The target is a PorT family protein from Bacteroidota. The site lies across several strands and their adjoining loops, where hydrophobic side chains sit among acidic and other polar ones.

Target sequence: MSYFKILSLLGFLFTATFPAIGQEKADDSRNKIQFGLKAGLNYSNVYNRKGEAFKPMAKPGFVGGGFVSIPLTTHMGAQIELLYSQKGFSATGIILGEPYDFKRTSSYIDLPLLFAFKPSTLLTLLGGPQYSYLVRQKDVFATAGSSIEQEQEFLKDDERVHTFCFVLGADVNLKNFIVSGRAGWDLLDNSKNEVTATPKYKNAWIQMTLGYRFYQ

Starting binder, a 126-residue nanobody numbered sequentially along its chain: QVQLQESGGGLVQAGGSLRLSCAASGNIFRTPIMGWYRQAPGKERELVASINSSGRTNYADSVKGRFTISRDNAKNTVYLQMNSLKPEDTAVYYCAAAVFPRNDGGRTPYIFPLYWGQGTQVTVSS

Structure prediction before any mutation:
Amino acid sequence: MSYFKILSLLGFLFTATFPAIGQEKADDSRNKIQFGLKAGLNYSNVYNRKGEAFKPMAKPGFVGGGFVSIPLTTHMGAQIELLYSQKGFSATGIILGEPYDFKRTSSYIDLPLLFAFKPSTLLTLLGGPQYSYLVRQKDVFATAGSSIEQEQEFLKDDERVHTFCFVLGADVNLKNFIVSGRAGWDLLDNSKNEVTATPKYKNAWIQMTLGYRFYQ
Amino acid sequence: QVQLQESGGGLVQAGGSLRLSCAASGNIFRTPIMGWYRQAPGKERELVASINSSGRTNYADSVKGRFTISRDNAKNTVYLQMNSLKPEDTAVYYCAAAVFPRNDGGRTPYIFPLYWGQGTQVTVSS
């Protein structure tokens, strides 16, 4: 049995499950190109760690930017976004008998290319690949009575500046306002070469944003 | 390129004193924590003393009141003054430091890059 028959059956079940699909009025907002702005928070951590032993904890970060929604049908479309997105993690531990706290903020330009499914004007389901470009990384290391802050420079070949992610989420559309929830994760490690002195991991985050759409 | 260079070990009579020194050299931005471990034959490595850049110290119970750790932040050097030495203090003493290298190439080191010296033998005869 081929994947074509499985995909055809899933497509049929999908359309049969939403009987109002394709019967909306021609001036439905889902049939128009839309653009807007969004801002919110990431809650990010790391996974698939290699090398240095540490206990990561999630940390908050800022996210904001714009998007364009392109209709394909009344119920399906594509969405392209450009976001400034702070990811990273925090960690605690003991070194030389001294408790420490560590915080890494990794700031990216994110370019999601998303498939959109719109079963109604209220709900949009989104998923797809994302290109991410690392623009800044800042580390804060703290012990009792002292704190060290170091910003990274990406002039060497070993830090992965260009990476790819996958994103899944849902939007609730309230006229021009959008409440969005997403999960995203890196597909590639933070390092592209075998580097003995740097921890290897992948970012994972949950994202909540509030947005506003402008109609054409 | 960060290196820890130890000095000051040797043989001493019980009740005597020694002073260990360890200098961190190379591409250094900060050394938030420096300290000493020791390893006696057939035993695991144990923390002896540590000191952070603000002067806060931590000592193993077995050496409190006899050993004093200090540091010179400008020289990235840590010292261990060992007084009233006992035969049970006989061990290889290792300098250890958390070192943040100078960020001159965009490289992110370990979250807390820990470096070790080669060790210096301290032998306390009875």

Every structure and outcome here is computed, and none has been tested at the bench. Each variant is made from the best design so far, the template, and compared with it. At the start, the binder's CDR1 rests on target Phe141 and Ile148, CDR2 and the framework gather around target Leu96, and CDR3 reaches toward target Phe54 and Asp158.

Carrying Arg30Tyr + Arg107Leu + Pro109Phe, the nanobody is predicted to be a weaker binder than the template. In CDR1, Tyr30 lies against target Ile148 as arginine did. In CDR3, Leu107 gives up a salt bridge to target Asp158, and Phe109, like the proline, only grazes the surface. Losing a charge pair for so little new packing may explain the result. The starting design stays.

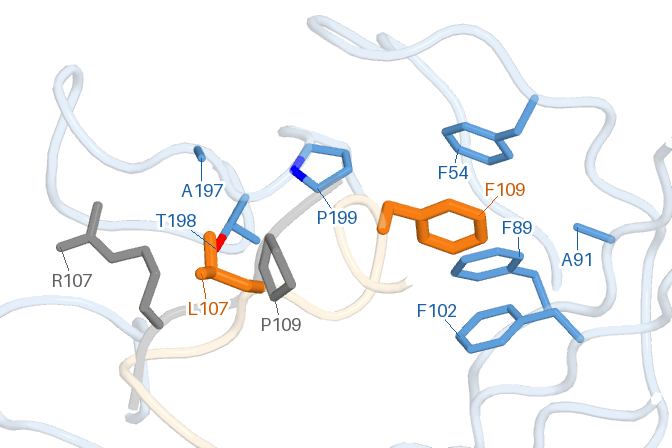
Pro109Phe and Arg107Leu near target Phe54, Thr198 and Pro199, with old side chains gray, new ones orange and target residues blue. The close-ups each come from a single predicted structure, whose polar contacts are dashed; some don't hold up in repeat predictions, and the text doesn't count them.

The Phe100Met + Asp104Trp + Ile111Gly variant's engagement with the target is expected to intensify. All three sit in CDR3. Met100 keeps the packing on target Phe141 and Ile148. Where Asp104 had no steady partner, Trp104 lies against target Phe102, Asp139, Gln150 and Gln152 and hydrogen bonds to that Gln150. Gly111 surrenders the isoleucine's contacts, including target Phe54, Phe89 and Phe102, and the binder shifts. The broad indole plausibly supplies a new anchor while glycine lets the loop resettle, though their effects cannot be separated. This becomes the template.

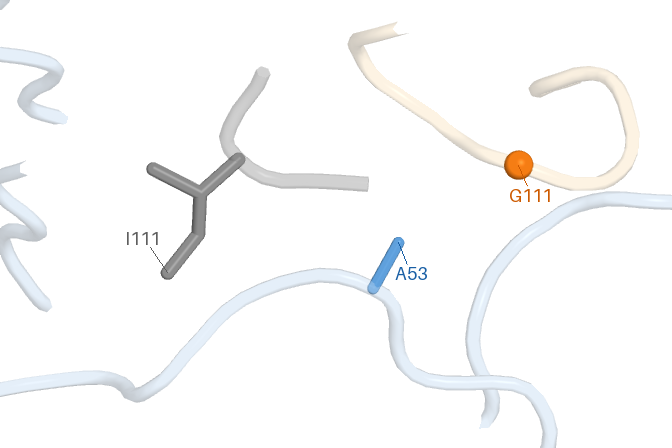
Ile111Gly beside target Ala53.

Consider Gly35Arg + Pro101Thr. Relative to the template, predicted affinity is sharply lowered. Binder Gly35 in CDR1 just brushes target Leu96, and Pro101 in CDR3 makes a backbone hydrogen bond to target Gln150. The variant has no reliable placement, so its contacts are unknown. Arginine may crowd the leucine, or losing proline may loosen the loop. Neither is kept.

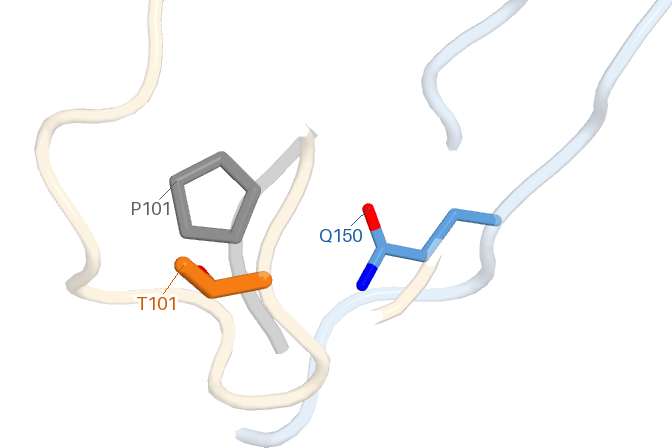
Pro101Thr and target Gln150, with the variant overlaid on the template's pose.

Arg30Ser + Gly106Pro + Pro113Ala leaves the binder's modelled hold on the target tighter than the template's. Ser30 still touches target Ile148. In CDR3, Pro106 turns glancing contact into packing on target Val195 and a backbone hydrogen bond to target Thr198, while Ala113 lets go of target Ile95 and Phe141. The binder shifts again, and its Asn52 gains a hydrogen bond to target Thr143. Relocating a proline may stiffen the loop in a more useful place. All three carry forward.

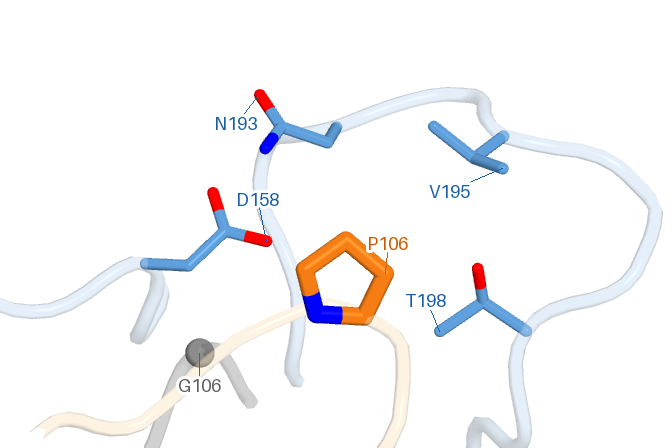
Gly106Pro among target Asp158, Val195 and Thr198.

Gly105Arg + Tyr110His + Gly111Ala is a predicted impairment. In CDR3, Tyr110 rests on target Arg49, Phe54, Pro199 and Tyr201 and hydrogen bonds to the backbone of target Lys50, whereas histidine holds nothing steadily. Arg105 remains as peripheral as the glycine, and Ala111 picks up target Phe102. The lost tyrosine contacts seem the likeliest cost, and the template stands.

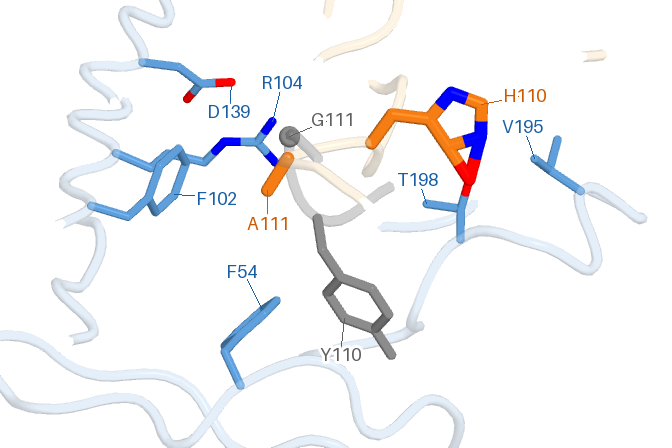
Tyr110His and Gly111Ala near target Phe54, Phe102 and Arg104.

With Pro101Tyr + Phe112Tyr applied, computed binding is much reduced. In the template, CDR3's Phe112 nestles among target Phe54, Tyr100, Phe102 and Phe141, while Pro101 bonds to target Gln150. No trustworthy complex emerges for the variant. A hydroxyl could be awkward in that aromatic cluster, but replacing Pro101 is an equally good suspect. Both are dropped.

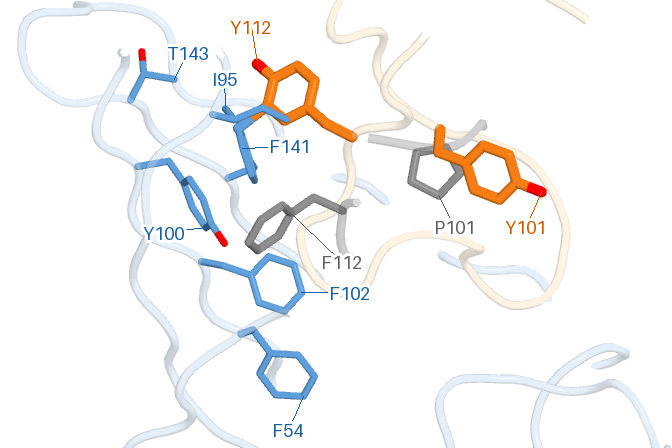
Phe112Tyr and Pro101Tyr with target Phe54, Tyr100, Phe102 and Phe141.

Carrying Ala96Leu + Gly111Met, the nanobody is predicted to be a weaker binder than the template. At the base of CDR3, the new leucine touches the target's Leu96 just as alanine did. Met111 reaches target Phe54, Phe89, Ala91 and Phe102, where glycine made little contact. The added packing does not explain the decline, and the template is unchanged.

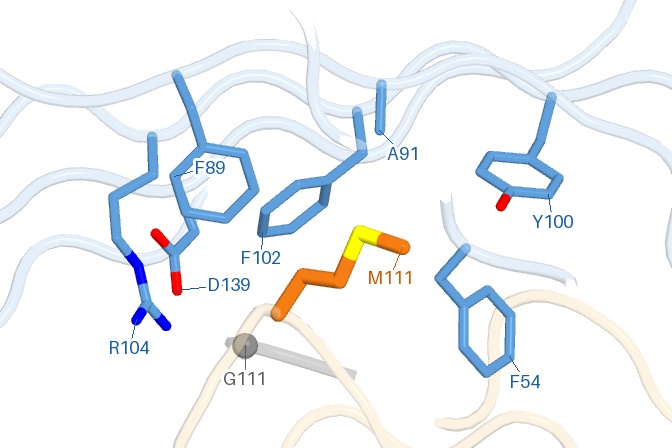
Gly111Met among target Phe54, Phe89, Ala91 and Phe102.

The Ser50Ala + Gly111Ala + Phe112Val variant's engagement is expected to fade. In CDR2, Ala50 lacks the hydroxyl that bonded to the backbone of target Leu96. Ala111 again meets target Phe102, but Val112 keeps only Phe141 of the target's aromatic cluster. Either the missing hydrogen bond or valine's shorter reach could be responsible. The variant is set aside.

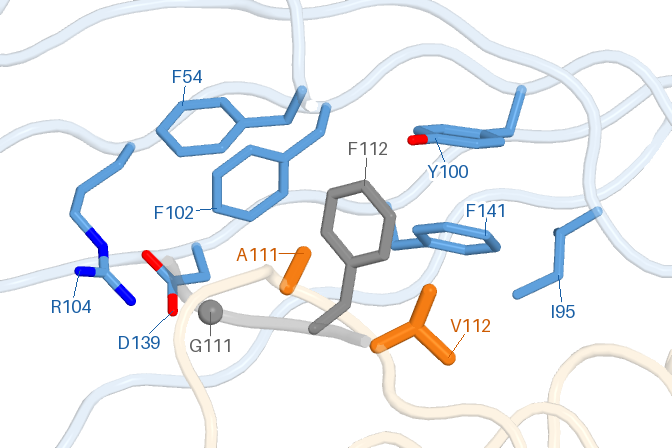
Phe112Val and Gly111Ala with target Tyr100, Phe102 and Phe141.

Consider Gly105Arg + Tyr110Gly + Phe112Gly. Computed affinity falls far below the template's. Arg105 now forms a salt bridge with target Asp158, but the new glycines merely skim a surface on which both rings packed broadly. The charge pair apparently cannot make up for stripping those side chains and making CDR3 more flexible. Nothing carries forward.

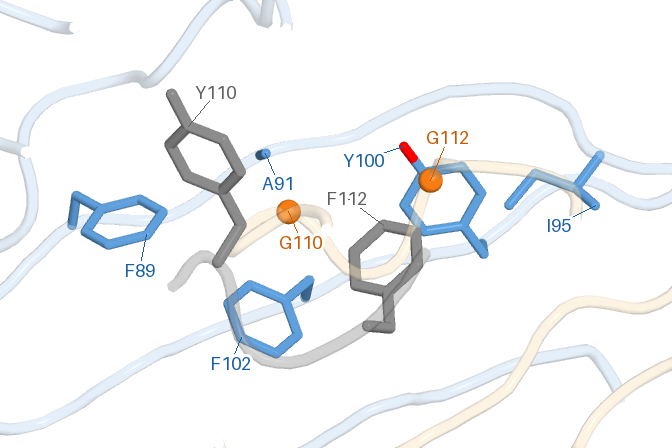
Tyr110Gly and Phe112Gly near target Ile95, Tyr100 and Phe102.

Pro101Leu + Phe112Trp leaves the predicted hold much looser. The variant cannot be placed with confidence, so the fate of the bond to target Gln150 and of the aromatic packing is unknown. Tryptophan may be too large for the phenylalanine's space. Still, threonine, tyrosine and leucine at binder position 101 all accompany large losses, which suggests that proline's backbone constraint matters. The template stays.

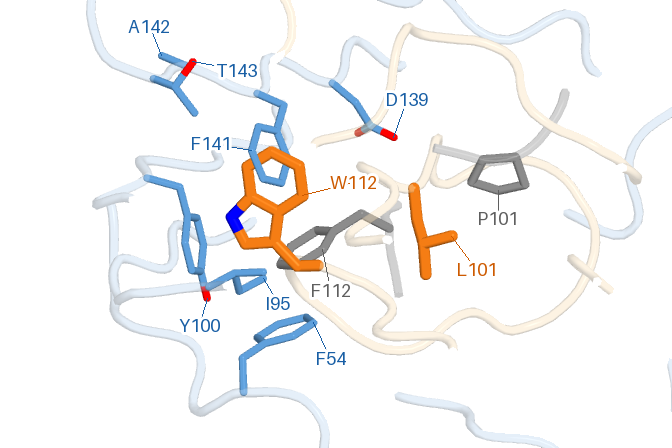
Phe112Trp and Pro101Leu overlaid on the template's pose, near target Ile95, Tyr100 and Phe141.

Ala97Ile + Trp104Gln + Pro106Asn is a predicted impairment, and a large one. In CDR3, Ile97 hardly reaches target Leu96, much like alanine. The template's Trp104 lies against target Arg104, Asp139, Gln152 and Asp157, and its Pro106 against target Val195, but neither replacement finds a steady partner. The binder moves and CDR1 loses packing too. This fits a ring at one or both positions steadying the wider interface, and both stay in the template.

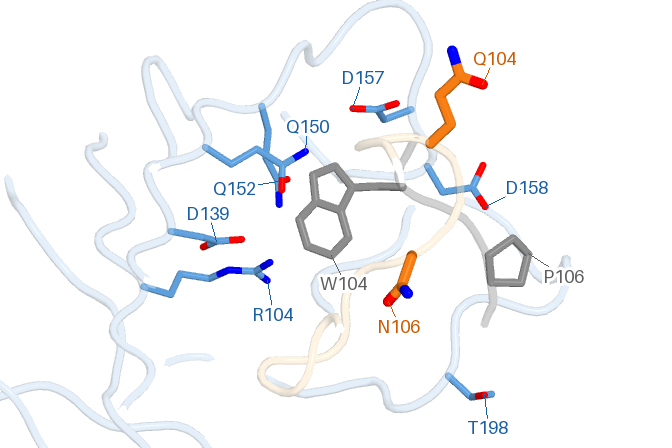
Trp104Gln and Pro106Asn with target Arg104, Asp139, Asp157 and Thr198.

With Arg56Lys + Met100Ile applied, modelled binding is reduced. In CDR2, Lys56 preserves the salt bridge to target Glu98. Ile100 keeps target Phe141 and Ile148 but loses target Asp139, and as the pose shifts, binder Asn52 and Tyr110 shed contacts. A branched side chain may fit less well than flexible methionine, although lysine could contribute. Neither is adopted.

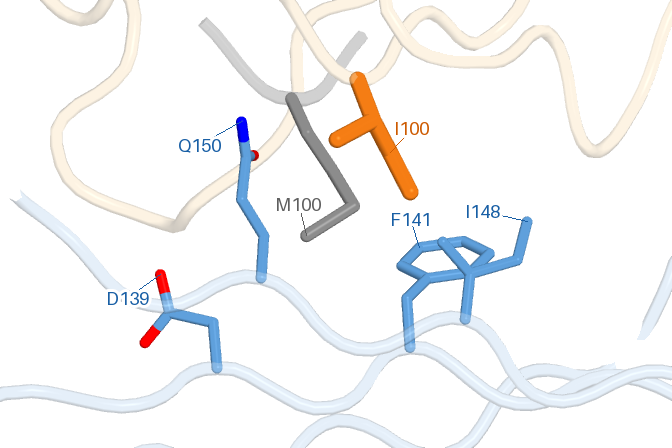
Met100Ile beside target Asp139, Phe141 and Ile148.

Carrying Arg56Leu + Arg107Lys, the nanobody is predicted to bind about as well as the template. Leu56 loses the salt bridge to target Glu98 but still rests on target Ala144. Binder position 107, by now only a marginal contact, loses even that. The bridge therefore looks dispensable here, but with no gain the template is retained.

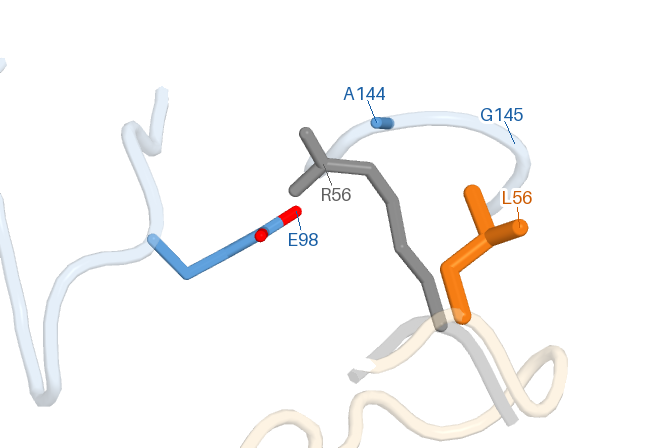
Arg56Leu near target Glu98, Ala144 and Gly145.

The Ile33Tyr + Asn52Tyr + Arg56Ala variant's engagement is expected to fade severely. In the template, CDR1's Ile33 fits among target Ile95, Leu96, Glu98, Phe141 and Thr143, and CDR2's Asn52 hydrogen bonds to target Glu98, Thr143 and the Ala144 backbone. The variant finds no dependable pose. Since binder position 56 tolerated leucine, bulky tyrosines in these close quarters are the likelier cause. The set is discarded.

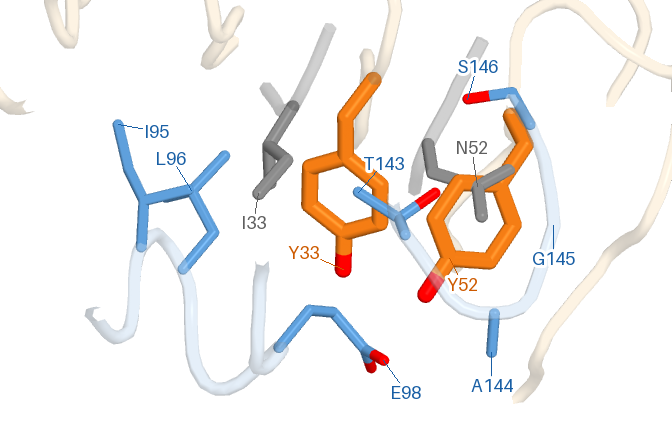
Ile33Tyr and Asn52Tyr among target Leu96, Glu98, Thr143 and Ala144.

Consider Phe29Met + Asn52Arg + Gly105Phe. Expected affinity is greatly lowered. The template's Phe29 in CDR1 lies along target Ile148, Glu149 and Gln150, while its Gly105 scarcely touches anything. Again there is no credible pose to inspect. A long arginine probably cannot reproduce the short-range hydrogen bonds of binder Asn52, though the other substitutions may share the blame. The template stands.

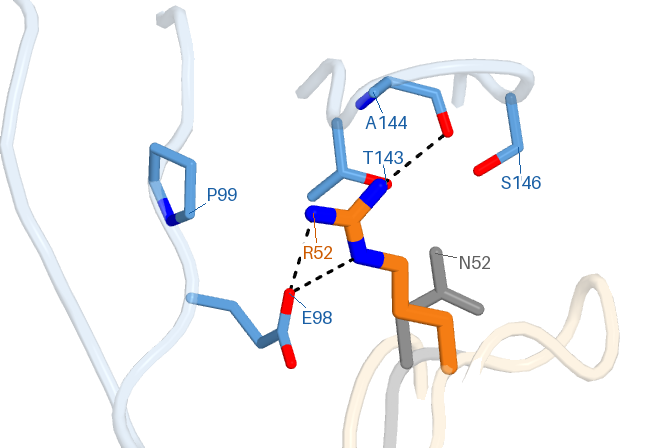
Asn52Arg near target Glu98, Thr143 and Ala144.

Ser54Gly + Gly105Asp leaves the modelled hold tighter than the template's. Position 54 in CDR2 only grazes target Ser146 with either residue, and Asp105 has no steady contact. The differences appear nearby: binder Trp104 trades target Gln152 for Asp158 and Ser191, while binder Tyr110 releases target Lys50 and Pro199. Direct contacts do not explain the gain, which may come from altered loop shape. This becomes the template.

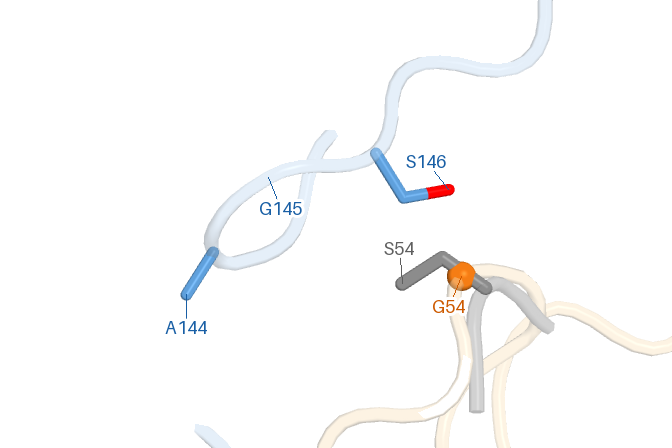
Ser54Gly beside target Ala144, Gly145 and Ser146.

Gly35Arg + Ala96Ser + Gly111His is predicted to be a major impairment. Binder Gly35 and Ala96 both border target Leu96, and binder Gly111 sits close to target Phe102. With no convincing pose for the variant, one can only infer that charge and polarity suit the leucine poorly, or that the glycine positions dislike bulk. None is kept.

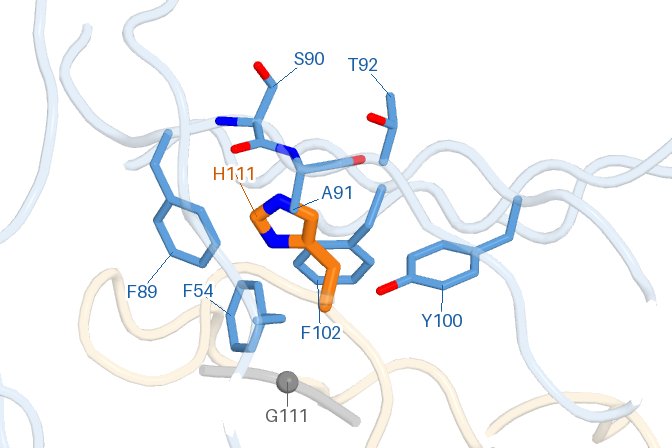
Gly111His overlaid on the template's pose, near target Phe54, Phe89 and Phe102.

The best design overall carries Arg30Ser + Ser54Gly + Phe100Met + Asp104Trp + Gly105Asp + Gly106Pro + Ile111Gly + Pro113Ala. It is predicted to bind far better than the start, with a confidently modelled interface.

Final sequence: QVQLQESGGGLVQAGGSLRLSCAASGNIFSTPIMGWYRQAPGKERELVASINSGGRTNYADSVKGRFTISRDNAKNTVYLQMNSLKPEDTAVYYCAAAVMPRNWDPRTPYGFALYWGQGTQVTVSS

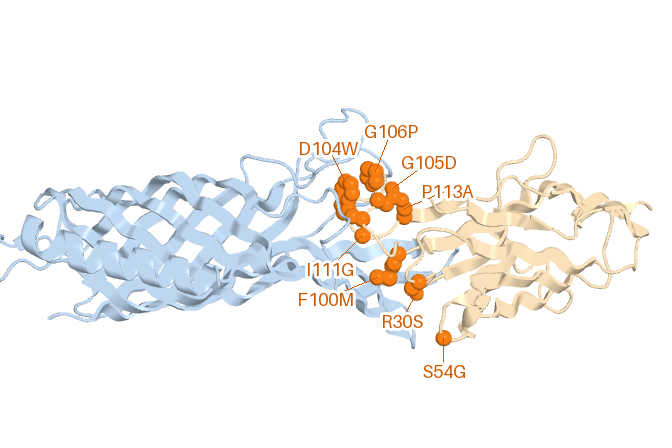
The final complex, with the target pale blue, the binder pale orange and side chains that differ from the start as orange spheres.

Because the substitutions all come in groups, preferences at single positions remain inferences. The predictions favor a binder that surrounds target Ile95 and Leu96 with hydrophobic groups, here Ile33, Tyr37, Leu47, Ala96 and Ala98, and covers target Ile148 with its own Phe29, Pro32 and Met100. Short polar side chains suit CDR2, where Ser50 bonds to the target Leu96 backbone and Asn52 to target Glu98, Thr143 and Ala144. Charge at binder position 56 appears optional.

In CDR3, the predictions favor prolines at 101 and 106, glycine at 111, and large rings at the contact points: Trp104 against the target loop around Asp157, Tyr110 on target Phe54, Phe89 and Tyr201, and Phe112 among target Ile95, Tyr100, Phe102 and Phe141. They disfavor shrinking those rings, replacing binder Pro101, or putting bulky residues at binder positions 33, 35 and 52. Every variant that restores a side chain at binder position 111 is also predicted to bind worse, even when it adds packing.